# Minibinder mutants against a Virgibacillus halodenitrificans response regulator

The target was a response regulator transcription factor from Virgibacillus halodenitrificans.

Target sequence: MEQIQVMIVEEQSLMREGIAAIIDHTDDMSVAAMADSGQTAIDYIRRQPPDVVLLDLHMEDLDGIKTASIIKKTWPSVQIIFLTSFAEEELILRGIDVGGAGFLLREIHAQTLVRSIRQVHDGDVVYSGQAARILINKIRELTLSEKEILGKRLENRGIHLTKRELDITFLFMKRMTNKQIAQKLYLGEGTVKNYISEIYNKLGNRNRKHNINFLKEVLNRK

Starting binder sequence: PTKAHEYILWMVDSAGNMEDEGLDYSKGGYLLVPVYFLLNAGKATEEAMQDLADQMVEVVKEAYQ

Structure prediction before any mutation:
């Protein structure tokens, strides 16, 4: 029977032994190695890569994010679950960027840890509720900021839109009809037509397709 | 608005609602990581987001049935 090979990277021996005991109580996974530092972990993985690494984020000699970066770059098939005392936006996003498959709080229930290891081994990603909420909020923030980016880039090109003009311009760029824009912004359709005429004047072109392409190009350029 | 942005907002709202109601959003969480990467890479196209939203519809159906 093939068992999931789990490595534990945890500085504190009692926590490391406790995690090992949880894993040893299962029939489908085993502790392949234990390490108390990032460097020791890398040395073990070089000899025999495990399936899943449980990685403490707060190690003194090499932080958990740097250790994960080395592991994922060298052994991409190794899956990493970060263990952390505290979920911070920067740590969550950096962990995702380096290719981490999960974030769990250290105060996790044993059943949740075991289930998370199985899920990550199957190719899923696992985030605790607090970490998931951080990711949800970041995605929402990034989605809403495109309008602000467009506005700022137009302003840099000498095109100064009012807040309402920018709202309409953004929806116009998304190919919404005047009727759809009017409904979404709670405006009369005639009012939207007047705004779009003024926006055309400010863009310096009255061709709808040209202006949509221009606006998309402005938003997507760096 | 573009379909891609509508899909993204719907997916994050669905995941948040499931968490607020104590429902299992673990599969919803699995879909949010690809959304984040596609946004950051500038590849959050209508086609890519439609595919993830279709998967999220099934997660939502399972959680509320």
């Amino acid at each position: 029977m093939e068992q999931i090979q789990v490595m534990i990277v945890e500085e504190q021996s009692l926590m490391r032994e406790g995690i090992a005991a949880i894993i040893d109580h299962t029939d489908d996974m085993s502790v392949a190695a234990m390490a108390d530092s990032g460097q020791t972990a890398i040395d073990y993985i070089r000899r025999q890569p495990p399936d899943v690494v449980l990685l403490d984020l707060h190690m003194e000699d090499l932080d958990g994010i740097k250790t994960a970066s080395i592991i994922k770059k060298t052994w991409p098939s190794v899956q990493i679950i970060f263990l952390t005392s505290f979920a911070e936006e920067e740590l969550i996003l950096r962990g995702i960027d380096v290719g981490g498959a999960g974030f769990l709080l250290r105060e996790i229930h044993a059943q949740t840890l075991v289930r998370s290891i199985r899920q990550v081994h199957d190719g899923d990603v696992v985030y605790s509720g607090q970490a998931a909420r951080i990711l949800i909020n970041k995605i929402r923030e990034l989605t809403l900021s495109e309008k602000e980016i467009l506005g700022k880039r137009l302003e840099n090109r000498g095109i100064h839109l009012t807040k309402r003009e920018l709202d309409i311009t953004f929806l116009f760029m998304k190919r919404m009809t005047n009727k759809q824009i009017a409904q979404k912004l709670y405006l009369g359709e005639g009012t939207v037509k007047n705004y779009i005429s003024e926006i055309y004047n400010k863009l310096g072109n009255r061709n709808r397709k040209h202006n949509i392409n221009f606006l998309k190009e402005v938003l997507n350029r760096k | 608005p573009t379909k891609a942005h509508e899909y993204i907002l719907w997916m994050v709202d669905s995941a948040g609602n499931m968490e607020d109601e104590g429902l299992d959003y673990s599969k919803g969480g699995y879909l949010l990581v690809p959304v984040y990467f596609l946004l950051n890479a500038g590849k959050a196209t209508e086609e890519a987001m439609q595919d993830l939203a279709d998967q999220m519809v099934e997660v939502v159906k399972e959680a509320y049935q």

All structures and binding effects described here were predicted by computation, and none was measured.

## 1. Y30K

The Y30K mutant was predicted to bind far better than the starting design. In binder helix 2, Tyr30 had rested against target Val125, whereas lysine only grazed the target loop from Gly123 to Val125. Elsewhere, binder Tyr25 met target Tyr127, and binder Glu19 traded its salt bridge with target Arg133 for a hydrogen bond to the Gly129 backbone. A positive charge may have suited the nearby acidic Asp124, though such light contacts hardly explained so large a gain. This mutant became the template, the design on which further mutations were made.

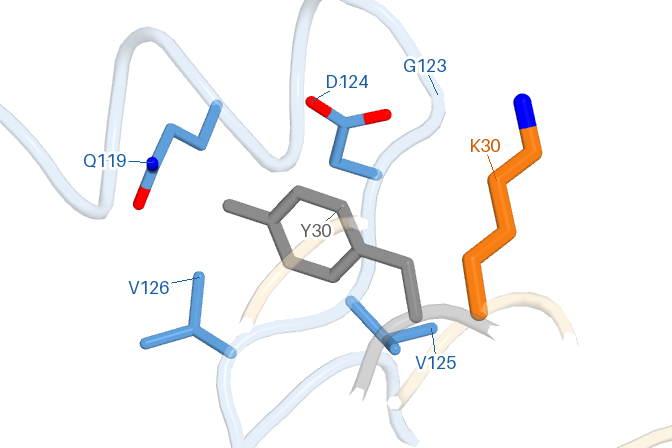
Y30K beside target Gly123, Asp124 and Val125, with the old side chain gray, the new one orange and target residues blue. These views use one predicted model apiece and draw its polar contacts as dashes; some don't hold up in repeat predictions, and the text doesn't count them.

## 2. S26Q

S26Q reduced predicted binding. Ser26 in binder helix 2 had hydrogen-bonded to target Gln119. Glutamine bonded to the backbone of target Tyr127 instead, and binder Tyr25 lost its packing against that residue. On this template, the new bond apparently did not repay those losses, and Ser26 stayed.

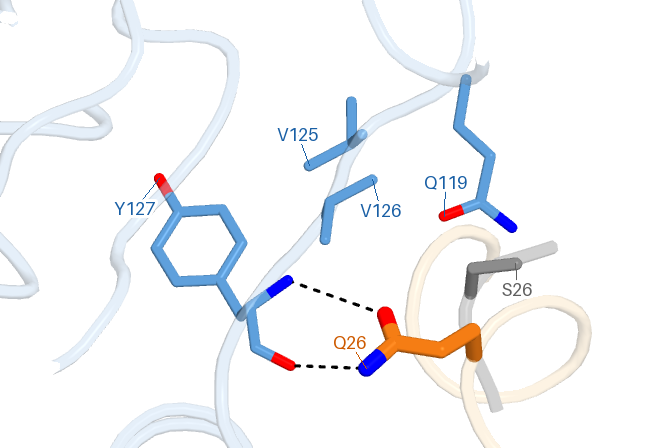
S26Q with target Gln119, Val125, Val126 and Tyr127.

## 3. L9K

With L9K, the design was predicted to bind far worse. Leu9 in binder helix 1 had packed against target Thr143. The mutant could not be placed reliably on the target, so its contacts were unknown, but burying a charge at a nonpolar contact was a plausible cost. The template kept Leu9.

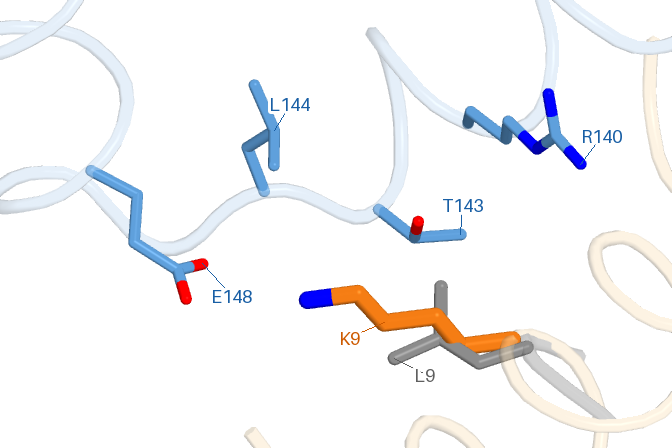
L9K near target Arg140, Thr143 and Leu144.

## 4. E19I

Predicted binding was greatly reduced by E19I, and the mutation was dropped. Glu19 in binder helix 1 had accepted a hydrogen bond from the backbone of target Gly129, which an isoleucine side chain cannot do. No dependable complex emerged, leaving only the inference that a branched, nonpolar residue suited this polar site poorly.

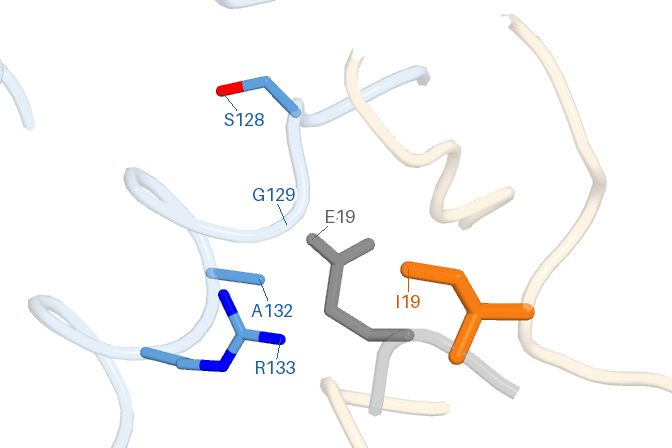
E19I alongside target Gly129, Ala132 and Arg133.

## 5. G29I

G29I improved predicted binding. Gly29 in binder helix 2 had made only glancing contact with target Val125, while isoleucine reached target Tyr127, Ala132 and Ile136, probably filling a hydrophobic space that glycine had left open.

The surrounding contacts shifted too. Binder Lys30 and Glu19 formed salt bridges with target Asp124 and Arg133, respectively, and binder Leu9 reached target Leu144. Hydrogen bonds from binder Gly16 and Glu19 to the target were lost, as was the packing of binder Tyr25 on target Tyr127. The template now carried G29I+Y30K.

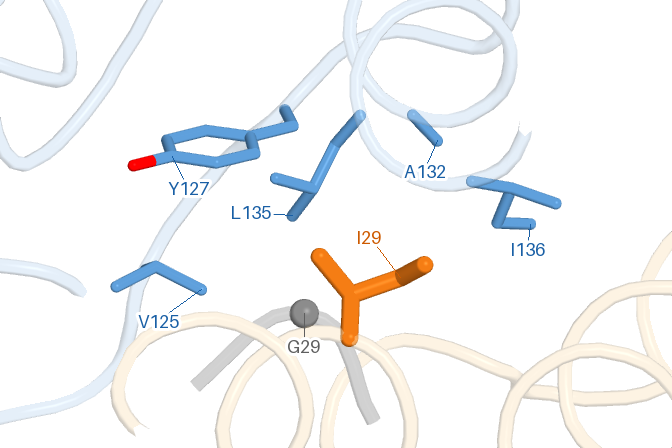
G29I among target Val125, Tyr127, Ala132 and Ile136.

## 6. V12E

The V12E mutant was predicted to bind worse than the template. Val12 in binder helix 1 had lain against target Ile139. Glutamate instead contacted target Ile136 and Arg140, forming a salt bridge with the latter. The ion pair seemingly failed to offset the lost Ile139 contact and the cost of a charge beside hydrophobic residues. Val12 was retained.

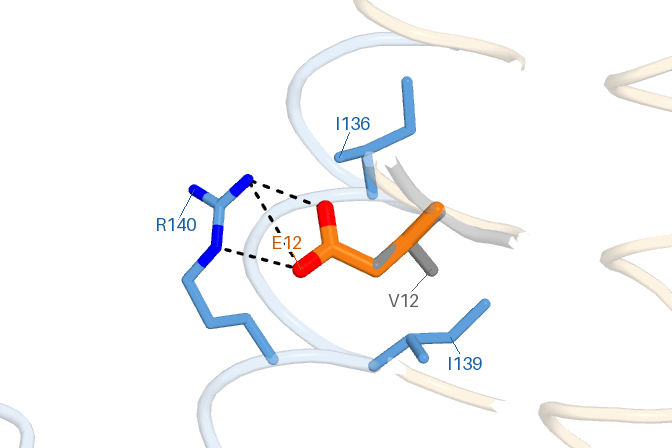
V12E with target Ile136, Ile139 and Arg140.

## 7. D13Q

D13Q left predicted binding essentially unchanged. Asp13 in binder helix 1 had formed a salt bridge with target Arg140, which the neutral glutamine merely brushed, while binder Val33 gained a contact with target Val125. Either the salt bridge contributed little or the new packing made up for it. The mutation was not carried forward.

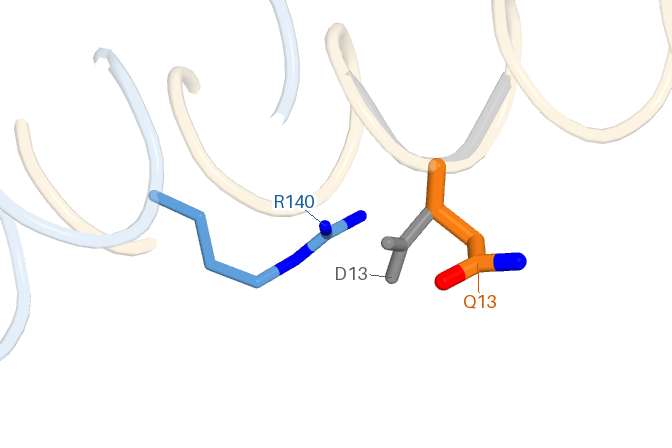
D13Q near target Arg140, with the old binder superimposed on the new pose.

## 8. Y36L

Predicted binding was reduced with Y36L. Tyr36 in binder helix 2 had spanned target Leu93, Ile96, Asp97, Leu135, Lys138, Ile139 and Leu142, and had hydrogen-bonded to Asp97. Leucine kept only Leu135 and Ile139, although binder Leu32 also picked up target Leu135. The smaller side chain, lacking both ring and hydroxyl, appeared unable to bridge these target helices, so Tyr36 remained.

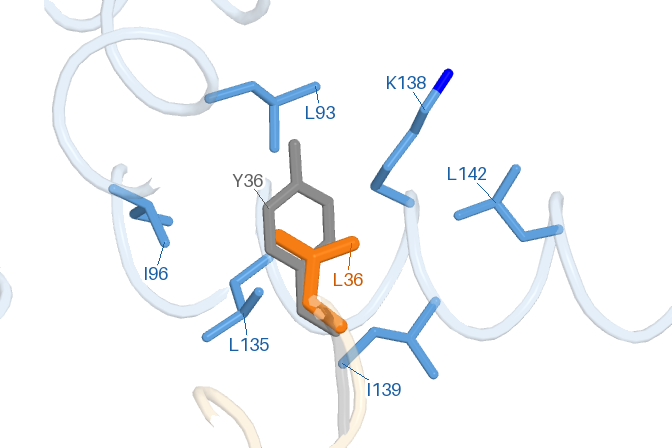
Y36L among target Leu93, Ile96, Leu135 and Ile139, with the old binder overlaid on the new pose.

## 9. G16E

The G16E mutant was predicted to bind about as well as the template. Gly16 in binder helix 1 had scarcely reached target Ile136. Glutamate formed salt bridges with target Arg133 and Arg140, and binder Glu19 added packing against Arg133. The cost of drawing charged groups out of water may have cancelled their attraction. Gly16 was kept.

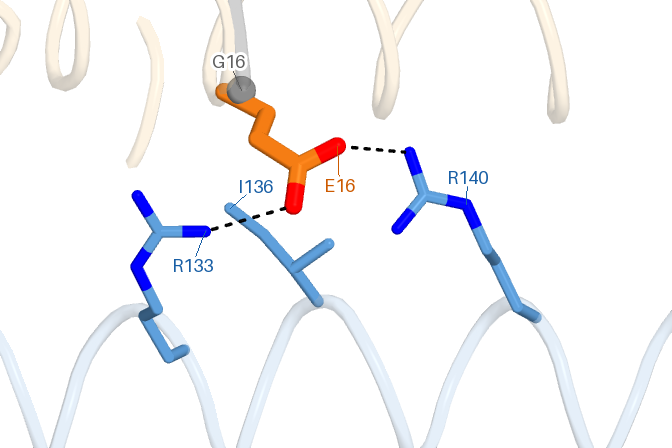
G16E with target Arg133, Ile136 and Arg140.

## 10. V12I

V12I made no clear difference to predicted binding. Isoleucine preserved the contact that binder Val12 had made with target Ile139 and extended to target Arg140. Taken with V12E, this suggested that the position tolerated a little more nonpolar bulk more readily than a negative charge. The template stayed as it was.

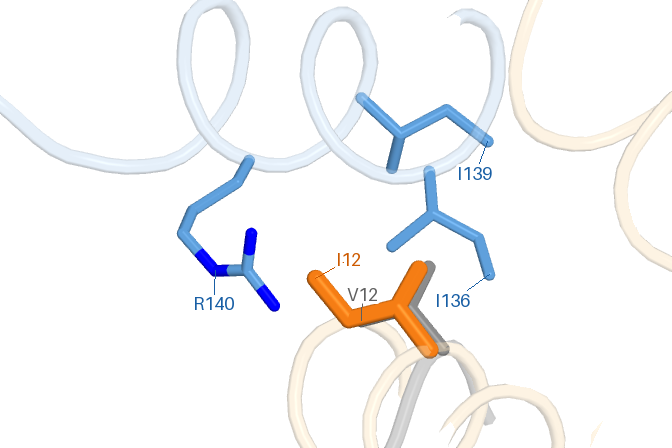
V12I beside target Ile136, Ile139 and Arg140.

## 11. I8K

I8K sharply reduced predicted binding and was set aside. Like its neighbour Leu9, Ile8 in binder helix 1 had sat against target Thr143, and again the lysine mutant gave no trustworthy binding arrangement. The two results pointed to a need for nonpolar residues here, whether to cover the target or to hold the binder's own helices together.

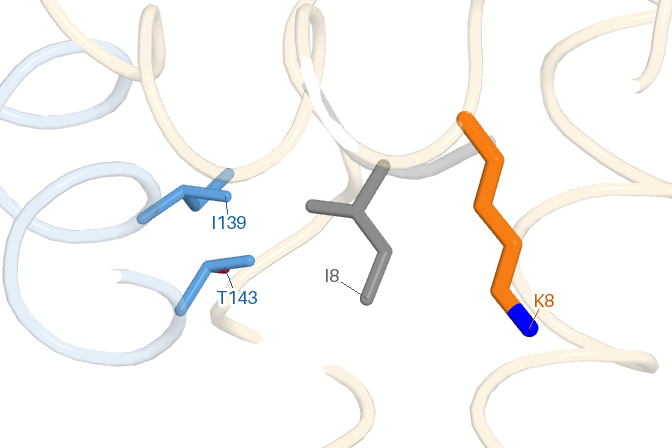
I8K near target Ile139 and Thr143, with the mutant superimposed on the earlier design's pose.

## 12. E19R

After E19R, predicted binding was about the same. Binder Glu19 had formed a salt bridge with target Arg133, whereas arginine lay along target Gly129 and Arg133, bringing like charges close together. Its packing may have balanced the repulsion. Set beside E19I, the result suggested that a long, polar side chain mattered more than the sign of its charge. Glu19 stayed in the template.

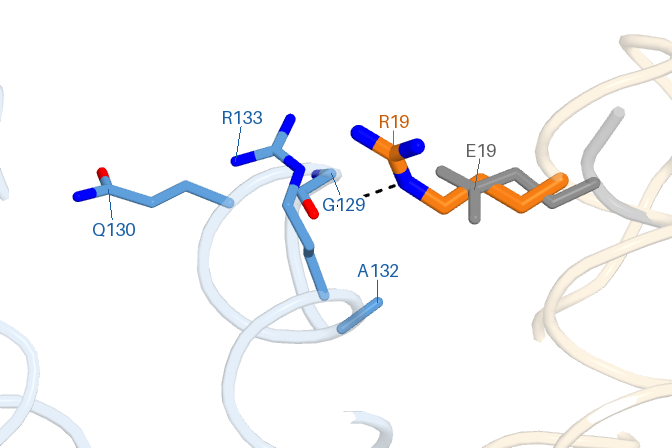
E19R alongside target Gly129, Gln130 and Arg133.

## 13. S26Q

Made on the G29I+Y30K template, the S26Q mutant was predicted to bind better. Binder Ser26 had only skimmed target Val125 here, while glutamine packed against target Val126 and Tyr127 and hydrogen-bonded to the Tyr127 backbone. Binder Tyr25 gained a bond to that backbone too, and binder Lys30 settled against target Asp124, although binder Val33 lost contact with Tyr127.

Only G29I separated this template from the one on which S26Q had reduced predicted binding. Ile29 may have seated the helix so that serine had little left to lose and glutamine could work alongside Tyr25. This mutant became the template.

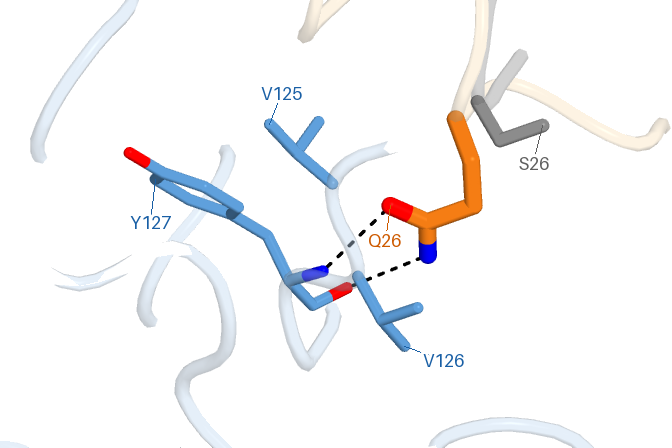
S26Q with target Val125, Val126 and Tyr127.

## 14. L32F

L32F gave a design that was predicted to bind worse. Leu32 in binder helix 2 had contacted target Ile139, and phenylalanine added target Leu135 and Ile136. However, binder Val12 shifted from Ile139 to Ile136, and binder Tyr25 lost its hydrogen bonds to the backbone of target Tyr127 and Gly129. The larger ring probably nudged the binder out of its fit with the loop. Leu32 was retained.

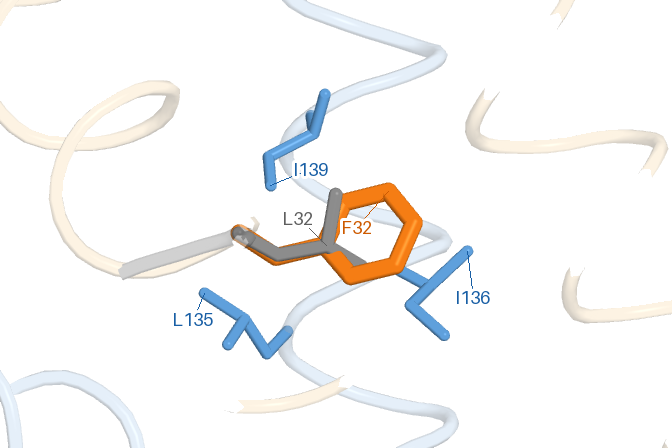
L32F against target Leu135, Ile136 and Ile139.

## 15. I29K

The I29K mutant was predicted to bind far worse. Binder Ile29 had nestled among target Val125, Tyr127, Ala132 and Ile136. Lysine hydrogen-bonded to the Tyr127 backbone but packed only against Ala132. Binder Tyr25 also lost its hydrogen bonds to the target loop and its contact with Ala132. New packing by binder Ala15, Glu19 and Leu32 did not compensate, consistent with a need for a hydrophobic residue at position 29. The template kept Ile29.

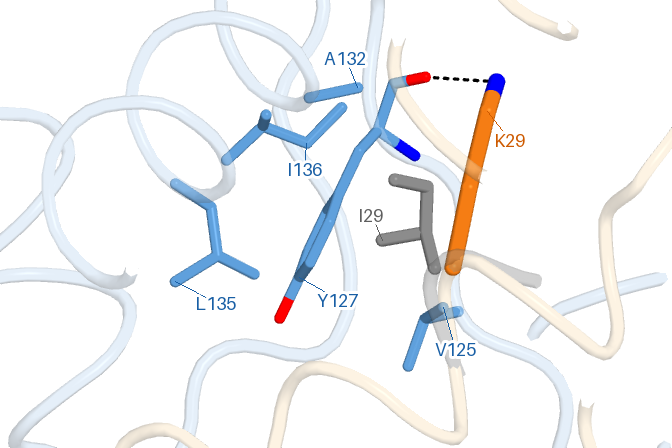
I29K among target Val125, Tyr127, Ala132 and Ile136.

## Final design

The best design overall carried S26Q+G29I+Y30K. It was predicted to bind far better than the starting design, and its interface was modelled with confidence.

Final binder sequence: PTKAHEYILWMVDSAGNMEDEGLDYQKGIKLLVPVYFLLNAGKATEEAMQDLADQMVEVVKEAYQ

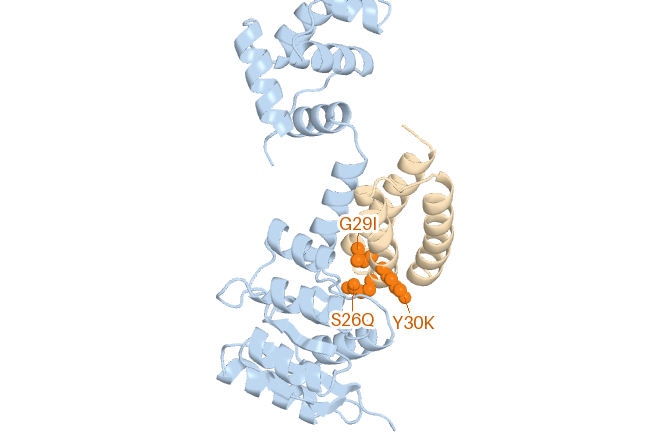
The whole final complex, with the target pale blue, the binder pale orange and the side chains changed by S26Q+G29I+Y30K as orange spheres.

## What the predictions favored

Against the target's helices, the predictions favored a well-fitted hydrophobic surface. On binder helix 2, this meant isoleucine at 29, leucine rather than phenylalanine at 32, and tyrosine at 36, reaching from target Ile139 across to Asp97. On helix 1, it meant Ile8 and Leu9 against target Thr143, with valine or isoleucine at 12 against target Ile139.

Along the target loop from Gly123 to Gly129, polar partners were preferred. Binder Lys30 paired with target Asp124, while binder Tyr25 and Gln26 hydrogen-bonded to the loop's backbone. Gln26 helped only once Ile29 was present.

The predictions disfavored lysine at binder positions 8, 9 and 29, glutamate at 12, isoleucine at 19 and leucine at 36. Adding or removing salt bridges to target Arg133 and Arg140 through polar substitutions at 13, 16 and 19 changed little. Predicted binding seemed to depend more on filling the hydrophobic site while preserving the contacts with the loop.